# Fitting a minibinder to a helical Listeria protein

The surface this binder covers is made mostly of helices, with leucines and tyrosines lying among charged side chains. It belongs to the Listeria UPF0122 protein MCOL2_17517, and the binder is a three-helix, 75-residue miniprotein. All structures and binding outcomes here are computed, and none has experimental support.

Target sequence: MIFTKVYSLKKQKAYITLYYLDDFSLGEIAEEFEVSRQAVYDNIKRTEESLENYENKLGMLEKYTRREDLLQKLSKILENEPFYDKNIDLLLKELKEID

Starting binder: SEDDELLKRAMYILVVFKKNPGLSVSELRFLIQELEQLLRRVKDPETREFIERVAEEVERRLREEIRREERRRGN

This is the structural model for those sequences.
Amino acid sequence: MIFTKVYSLKKQKAYITLYYLDDFSLGEIAEEFEVSRQAVYDNIKRTEESLENYENKLGMLEKYTRREDLLQKLSKILENEPFYDKNIDLLLKELKEID
Amino acid sequence: SEDDELLKRAMYILVVFKKNPGLSVSELRFLIQELEQLLRRVKDPETREFIERVAEEVERRLREEIRREERRRGN
């Protein structure tokens, strides 16, 4: 029975919903589920870590952020060049708006 | 299951959104596009409701940020 404290995705969703969407305090969540405030905090932090590890494998937000950073740096380099014109500016703007 | 994967992505988006109050208009639009992709695939009604609630929160902040940018430009 050492896994009685392993919580399901449903419980993870419940804690995240109460905390982030419903603005419940850790104490209010603790009362709702009849657990300690520390247990609520630990569950939320473990959930956040698990979700972050999952996202790191997919790289969704990291890829977007890296692309935006590179495009910004490229724009700054190009706008200082004598060949920079409005066509280059328009292409850079279109690239920034692509999904 | 596929709905479980969609839920995990929506939960991550919510955490990122709540922990990063300074997201730009461009970043907020990206999060909304991702949430819309999840909504097109989700089948479970409870998971759909969760994703819709997250999207409503992100959209509310997006509208607020757009108004803030308009005030700066419309001096």

Each variant modifies the running best, initially the starting binder. Target residues are identified as such; all others are the binder's.

## Helix 1 and its neighbours

Are Asp4Asn, Arg9Ala and Met11Phe bad news for binding?

Result: Yes, predicted binding suffers badly, and no reliable pose emerges. In helix 1, Met11 had nestled among the target's Gln12, Lys13, Ile16 and Leu51, while Asp4 and Arg9 made more limited contact. A rigid ring may not fit where flexible methionine does, though any of the three could be responsible.

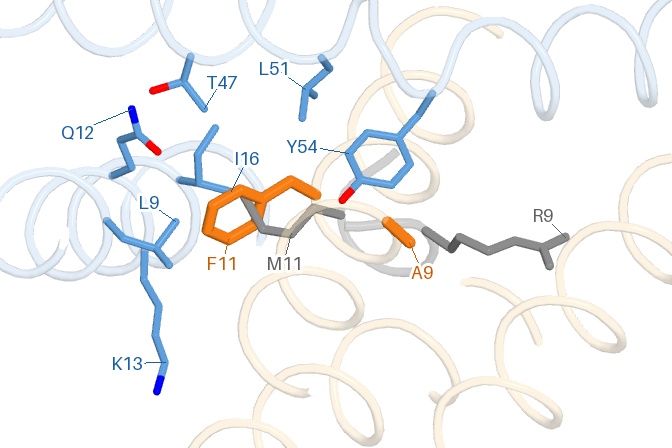
Met11Phe and Arg9Ala near target Lys13, Ile16, Leu51 and Tyr54, with old side chains gray, new ones orange and target residues blue. In every panel, a dashed line is a polar contact in that particular model; the discussion ignores those that don't recur across predictions.

Is there any binding benefit from Lys8Leu, Tyr12Ala and Phe30Ser?

Result: None; they are a predicted liability. Leu8 loses the target's Leu51, and Ala12 keeps that leucine but no longer reaches the target's Glu52 and Glu55. On helix 2, Ser30 only grazes a patch that phenylalanine covered. The combined loss of packing probably costs binding.

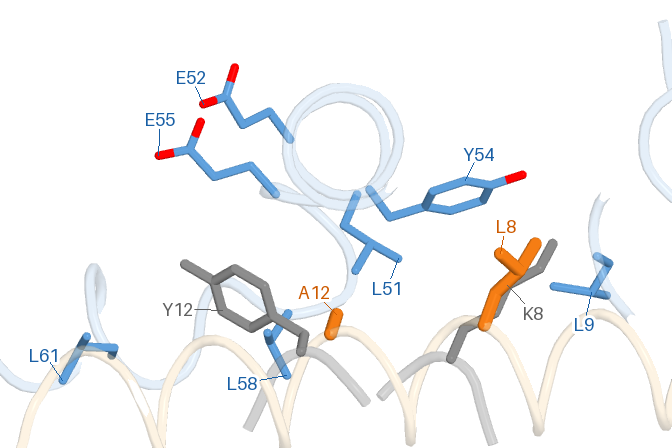
Tyr12Ala and Lys8Leu beside target Leu9, Leu51, Glu52 and Glu55.

Would Met11Tyr, Gln33His and Glu34Leu count as affinity-maturing?

Result: No, predicted affinity erodes severely, leaving no dependable pose. Gln33 had little contact to lose, and Glu34 lay against the target's Met60. A second aromatic ring at position 11 accompanies a second collapse, which suggests crowding without isolating it.

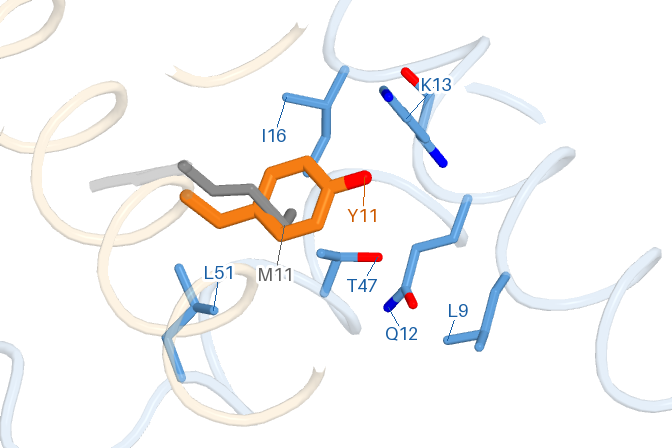
Met11Tyr among target Gln12, Lys13, Ile16 and Leu51.

## Helix 2 and the middle of helix 1

Would the Leu31Met, Gln37Ser variant bind less well than the running best?

Result: No, it is predicted to bind better and becomes the running best. Neither new helix 2 side chain holds a steady target contact, and Leu31 had only brushed the target's Leu61. Elsewhere, Arg9 gains salt bridges to the target's Glu55 and Glu62, so the benefit may be indirect.

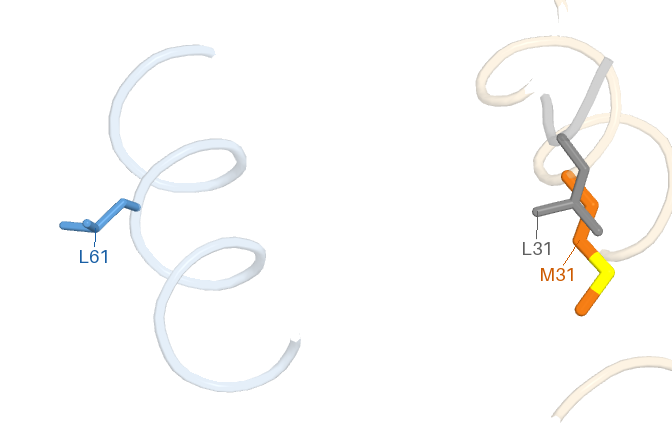
Leu31Met near target Leu61.

Do Val15Ile and Arg29Lys spell trouble for binding?

Result: No, the prediction is neutral, and the running best stays. Isoleucine's extra carbon adds the target's Ile16 to valine's contacts with target Tyr20 and Glu48, but Met11 loses the target's Gln12. Position 29 has no steady partner either way.

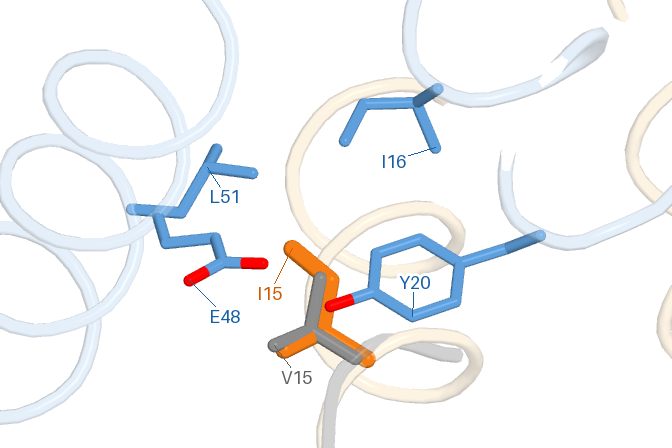
Val15Ile beside target Ile16, Tyr20 and Glu48.

Does binding gain anything from Val15Ile, Phe30Gly and Glu34Leu?

Result: Yes, a predicted benefit, and all three are carried forward. Glu34 had sat near the target's like-charged Glu62; Leu34 instead lies against the target's Met60, Leu61 and Tyr64, a natural home for a nonpolar side chain. Phe30 was by now making little contact, and removing its ring may let the helices settle, as Tyr12 and Val16 both reach the target's Leu61. Ile15 again meets the target's Ile16, but its earlier neutral showing points toward the helix 2 pair.

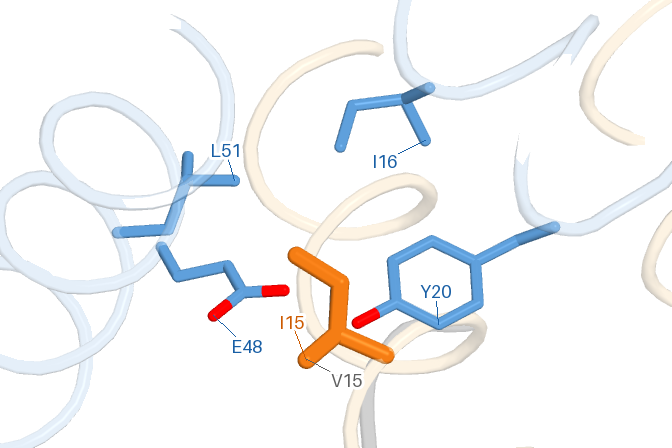
Val15Ile near target Ile16, Tyr20 and Glu48, with the old binder laid onto the new pose.

Could Met11Asn, Ile15Ala and Lys19Leu mature affinity?

Result: No, predicted affinity plunges, with no trustworthy pose. Met11 and Ile15 had both covered the target's Ile16, which shorter side chains would probably leave poorly packed. Leucine also cannot replace Lys19's salt bridge to the target's Glu48, although it removes a like-charge encounter with target Lys45.

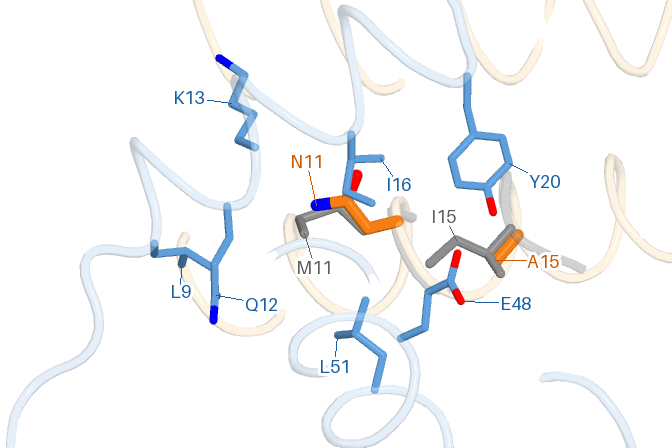
Met11Asn and Ile15Ala near target Ile16, Tyr20 and Leu51, with the variant laid onto the earlier design's pose.

## Around the rim and along helix 3

Would Glu5Arg, Arg29Glu and Arg53Pro leave the binder weaker than the running best?

Result: Yes, weaker in the prediction. Position 5 still only skims the target's Tyr54. Glu29 gains a hydrogen bond to the target's Gln72 but brings negative charge beside target Glu68, where arginine had rested. Pro53 gives up packing on the target's Leu21 and a salt bridge to its Asp22, and may also distort helix 3.

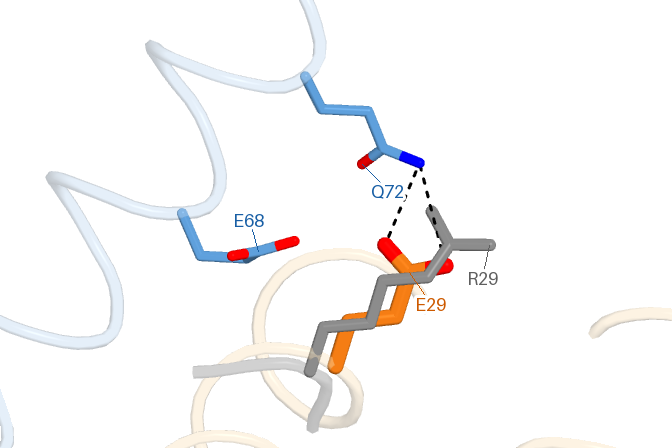
Arg29Glu beside target Glu68 and Gln72.

Are Asp4Tyr, Ser26Arg and Gln33Ile bad news at the interface?

Result: Yes, modelled binding suffers. Tyr4 adds the target's Val6, and Arg26 rests against target Asp69. However, Ile33 trades the target's Tyr64 for its Glu68, and Ser37 loses its hydrogen bond and packing with that tyrosine. Releasing the tyrosine may outweigh the new peripheral contacts.

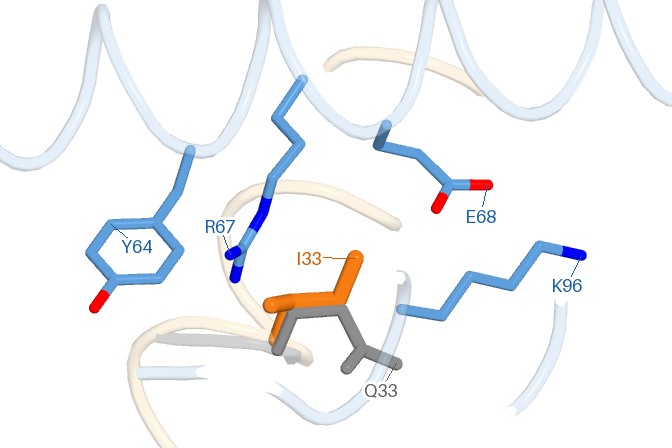
Gln33Ile near target Tyr64 and Glu68.

Any benefit from Tyr12His, Arg29Lys and Arg53Met?

Result: None; they are a large predicted liability. The smaller His12 hydrogen-bonds to the target's Glu52 but loses its Leu61, and Lys29 leaves target Glu68. Uncharged Met53 keeps the target's Leu21 without the salt bridge, while Gln33 and Ser37 let go of target Tyr64. The damage seems spread across all three helices.

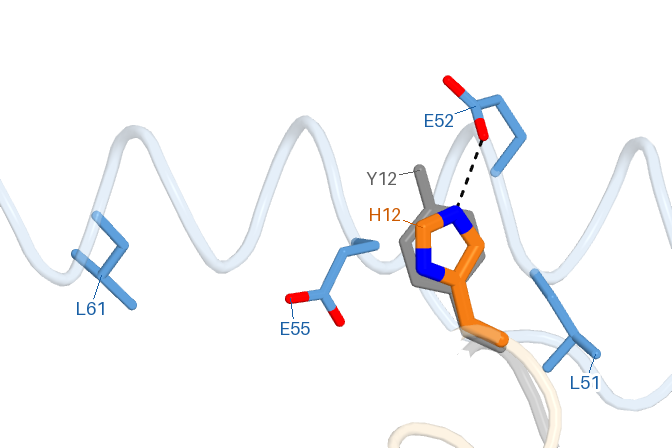
Tyr12His among target Leu51, Glu52, Glu55 and Leu61.

Would Glu46Asp, Phe50Gln and Arg53Met improve affinity?

Result: No, computed affinity drops steeply. All three lie on helix 3. Asp46 loses a backbone hydrogen bond to the target's Lys13, polar Gln50 scarcely reaches the target Lys13 and Leu21 that phenylalanine covered, and Met53 again lacks the salt bridge. The start of helix 1 also loses contacts, suggesting that helix 3 helps seat it.

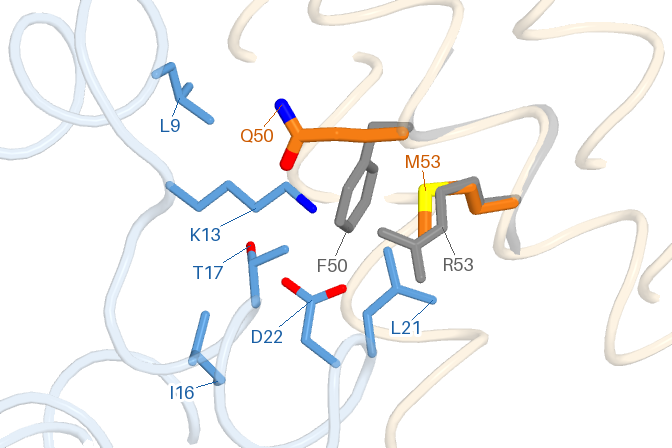
Phe50Gln and Arg53Met near target Lys13, Leu21 and Asp22.

## Where the helices meet the target's nonpolar patches

Would the Lys8Arg, Arg9Gln, Glu27Gln variant bind less well than the running best?

Result: No, it is expected to bind better and takes over as the running best. The longer Arg8 keeps the target's Leu9 and Leu51 and adds its Tyr54, a ring suited to arginine's flat end group. Gln9 and Gln27 shed their charges but keep their respective partners, target Met60 and Thr65. Ile13 replaces Val16 against the target's Leu61. No single substitution can take the credit.

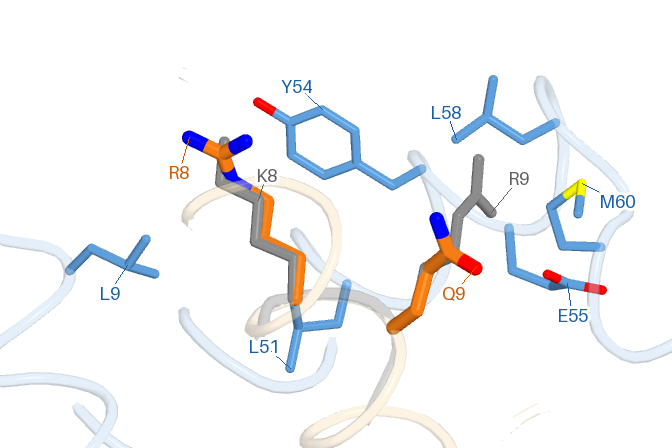
Lys8Arg and Arg9Gln near target Leu9, Leu51, Tyr54 and Met60.

Is the combination of Arg29Pro, Leu34Phe and Phe50Lys bad news?

Result: Yes, predicted binding suffers heavily, and no convincing pose remains. Proline could disrupt helix 2, phenylalanine could crowd Leu34's place by the target's Met60, Leu61 and Tyr64, and Lys50 would put positive charge near target Lys13. These possibilities cannot be separated.

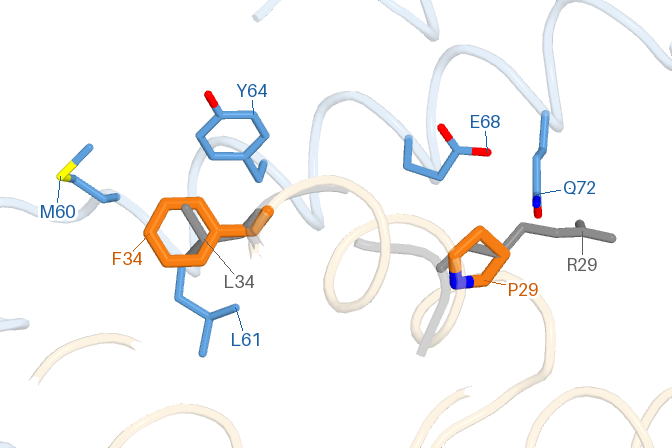
Leu34Phe and Arg29Pro near target Met60, Leu61, Tyr64 and Glu68.

Do Glu5Met, Arg29His and Glu46Met bring any benefit?

Result: No benefit and no harm are predicted, so the running best stands. Met5 drops only faint contacts, and His29 stays against the target's Glu68, adding a hydrogen bond. Met46 keeps the backbone hydrogen bond to target Lys13, which evidently does not require an acidic side chain.

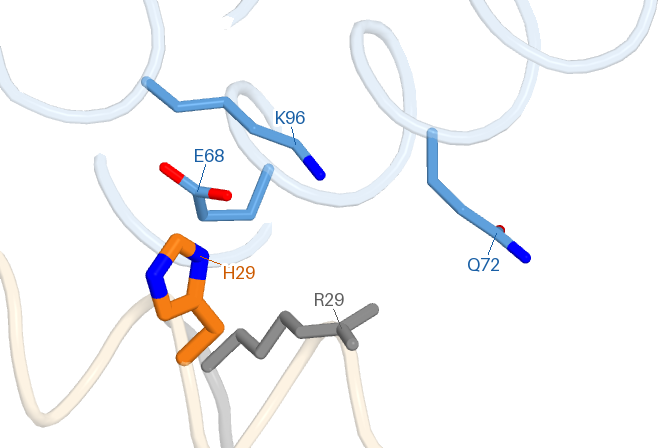
Arg29His beside target Glu68 and Gln72.

Would Gln9Met and Ile15Phe be considered affinity-maturing?

Result: No, modelled affinity erodes sharply. Phe15 reaches more of the target, adding Thr47 and Leu51, while Met9 moves from the target's Met60 to its Lys57 and Leu58. Meanwhile Met11 loses target Ile16, Gln33 loses target Tyr64 and Leu34 loses target Met60. The ring may act as a wedge, gaining local contacts while displacing others.

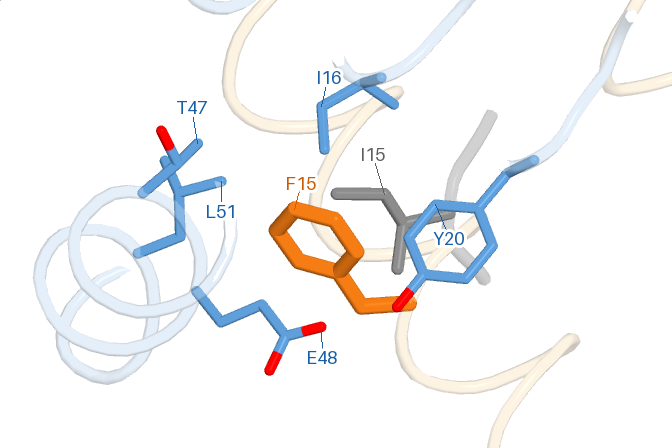
Ile15Phe among target Ile16, Tyr20, Thr47, Glu48 and Leu51.

Would Arg29Lys with Gln33Met bind less well than the running best?

Result: No, about as well in the prediction, and neither is kept. Lys29 preserves the positive charge against the target's Glu68, and Met33 rests on target Tyr64 as glutamine did. A flexible, unbranched side chain may be enough at position 33.

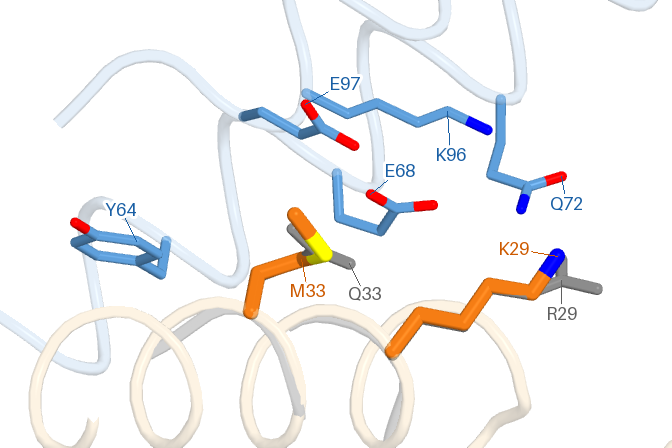
Gln33Met and Arg29Lys beside target Tyr64 and Glu68.

Are Leu34Ile and Glu46Asp bad news for binding?

Result: Yes, predicted binding declines. Both positions keep their partners, so the contacts explain little; the only loss is between Ile13 and the target's Leu61. Isoleucine's branch near the backbone might alter packing, and both new residues are less helix-friendly than those they replace.

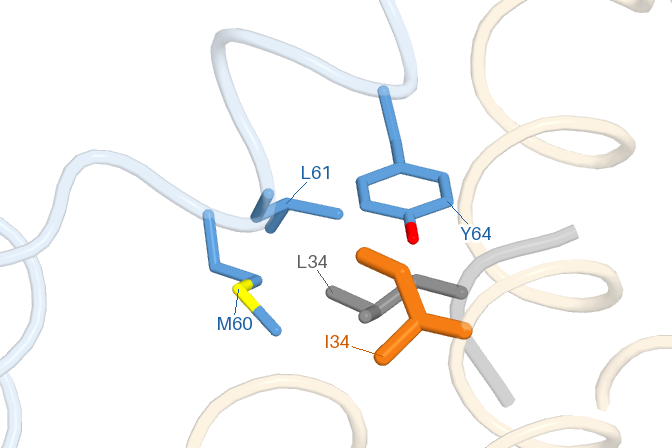
Leu34Ile against target Met60, Leu61 and Tyr64.

## The whole interface

The overall best carries Lys8Arg, Arg9Gln, Val15Ile, Glu27Gln, Phe30Gly, Leu31Met, Glu34Leu and Gln37Ser. It is predicted to bind far better than the starting binder, with a confidently modelled interface.

Its sequence: SEDDELLRQAMYILIVFKKNPGLSVSQLRGMIQLLESLLRRVKDPETREFIERVAEEVERRLREEIRREERRRGN

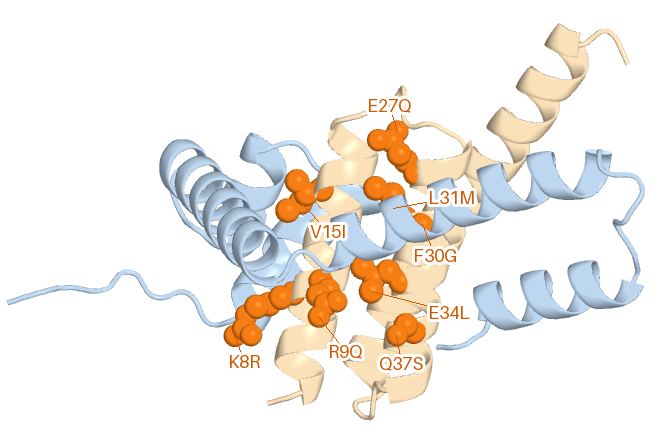
The whole complex, with the target pale blue, the binder pale orange and side chains that differ from the start as orange spheres.

What does this target want? Along helix 1, the predictions favor flexible Met11 and a modest aliphatic side chain at 15 over the target's Ile16, Tyr12 spanning its Leu51 and Leu61, and a long basic residue at 8 reaching its Tyr54. On helix 2, they favor Leu34 against the target's Met60, Leu61 and Tyr64, alongside Gly30, with Ser37 and glutamine or methionine at 33 holding that tyrosine. On helix 3, they favor aromatic Phe50 and basic Arg53 at the target's Leu21 and Asp22.

Positions 5 and 29 appear more forgiving. Because substitutions came in groups, the warnings are inferences: the predictions disfavor rings at 11, 15 or 34, smaller residues at 11 or 12, polar replacements for Phe50, loss of Arg53, negative charge beside the target's Glu68, and proline within the helices.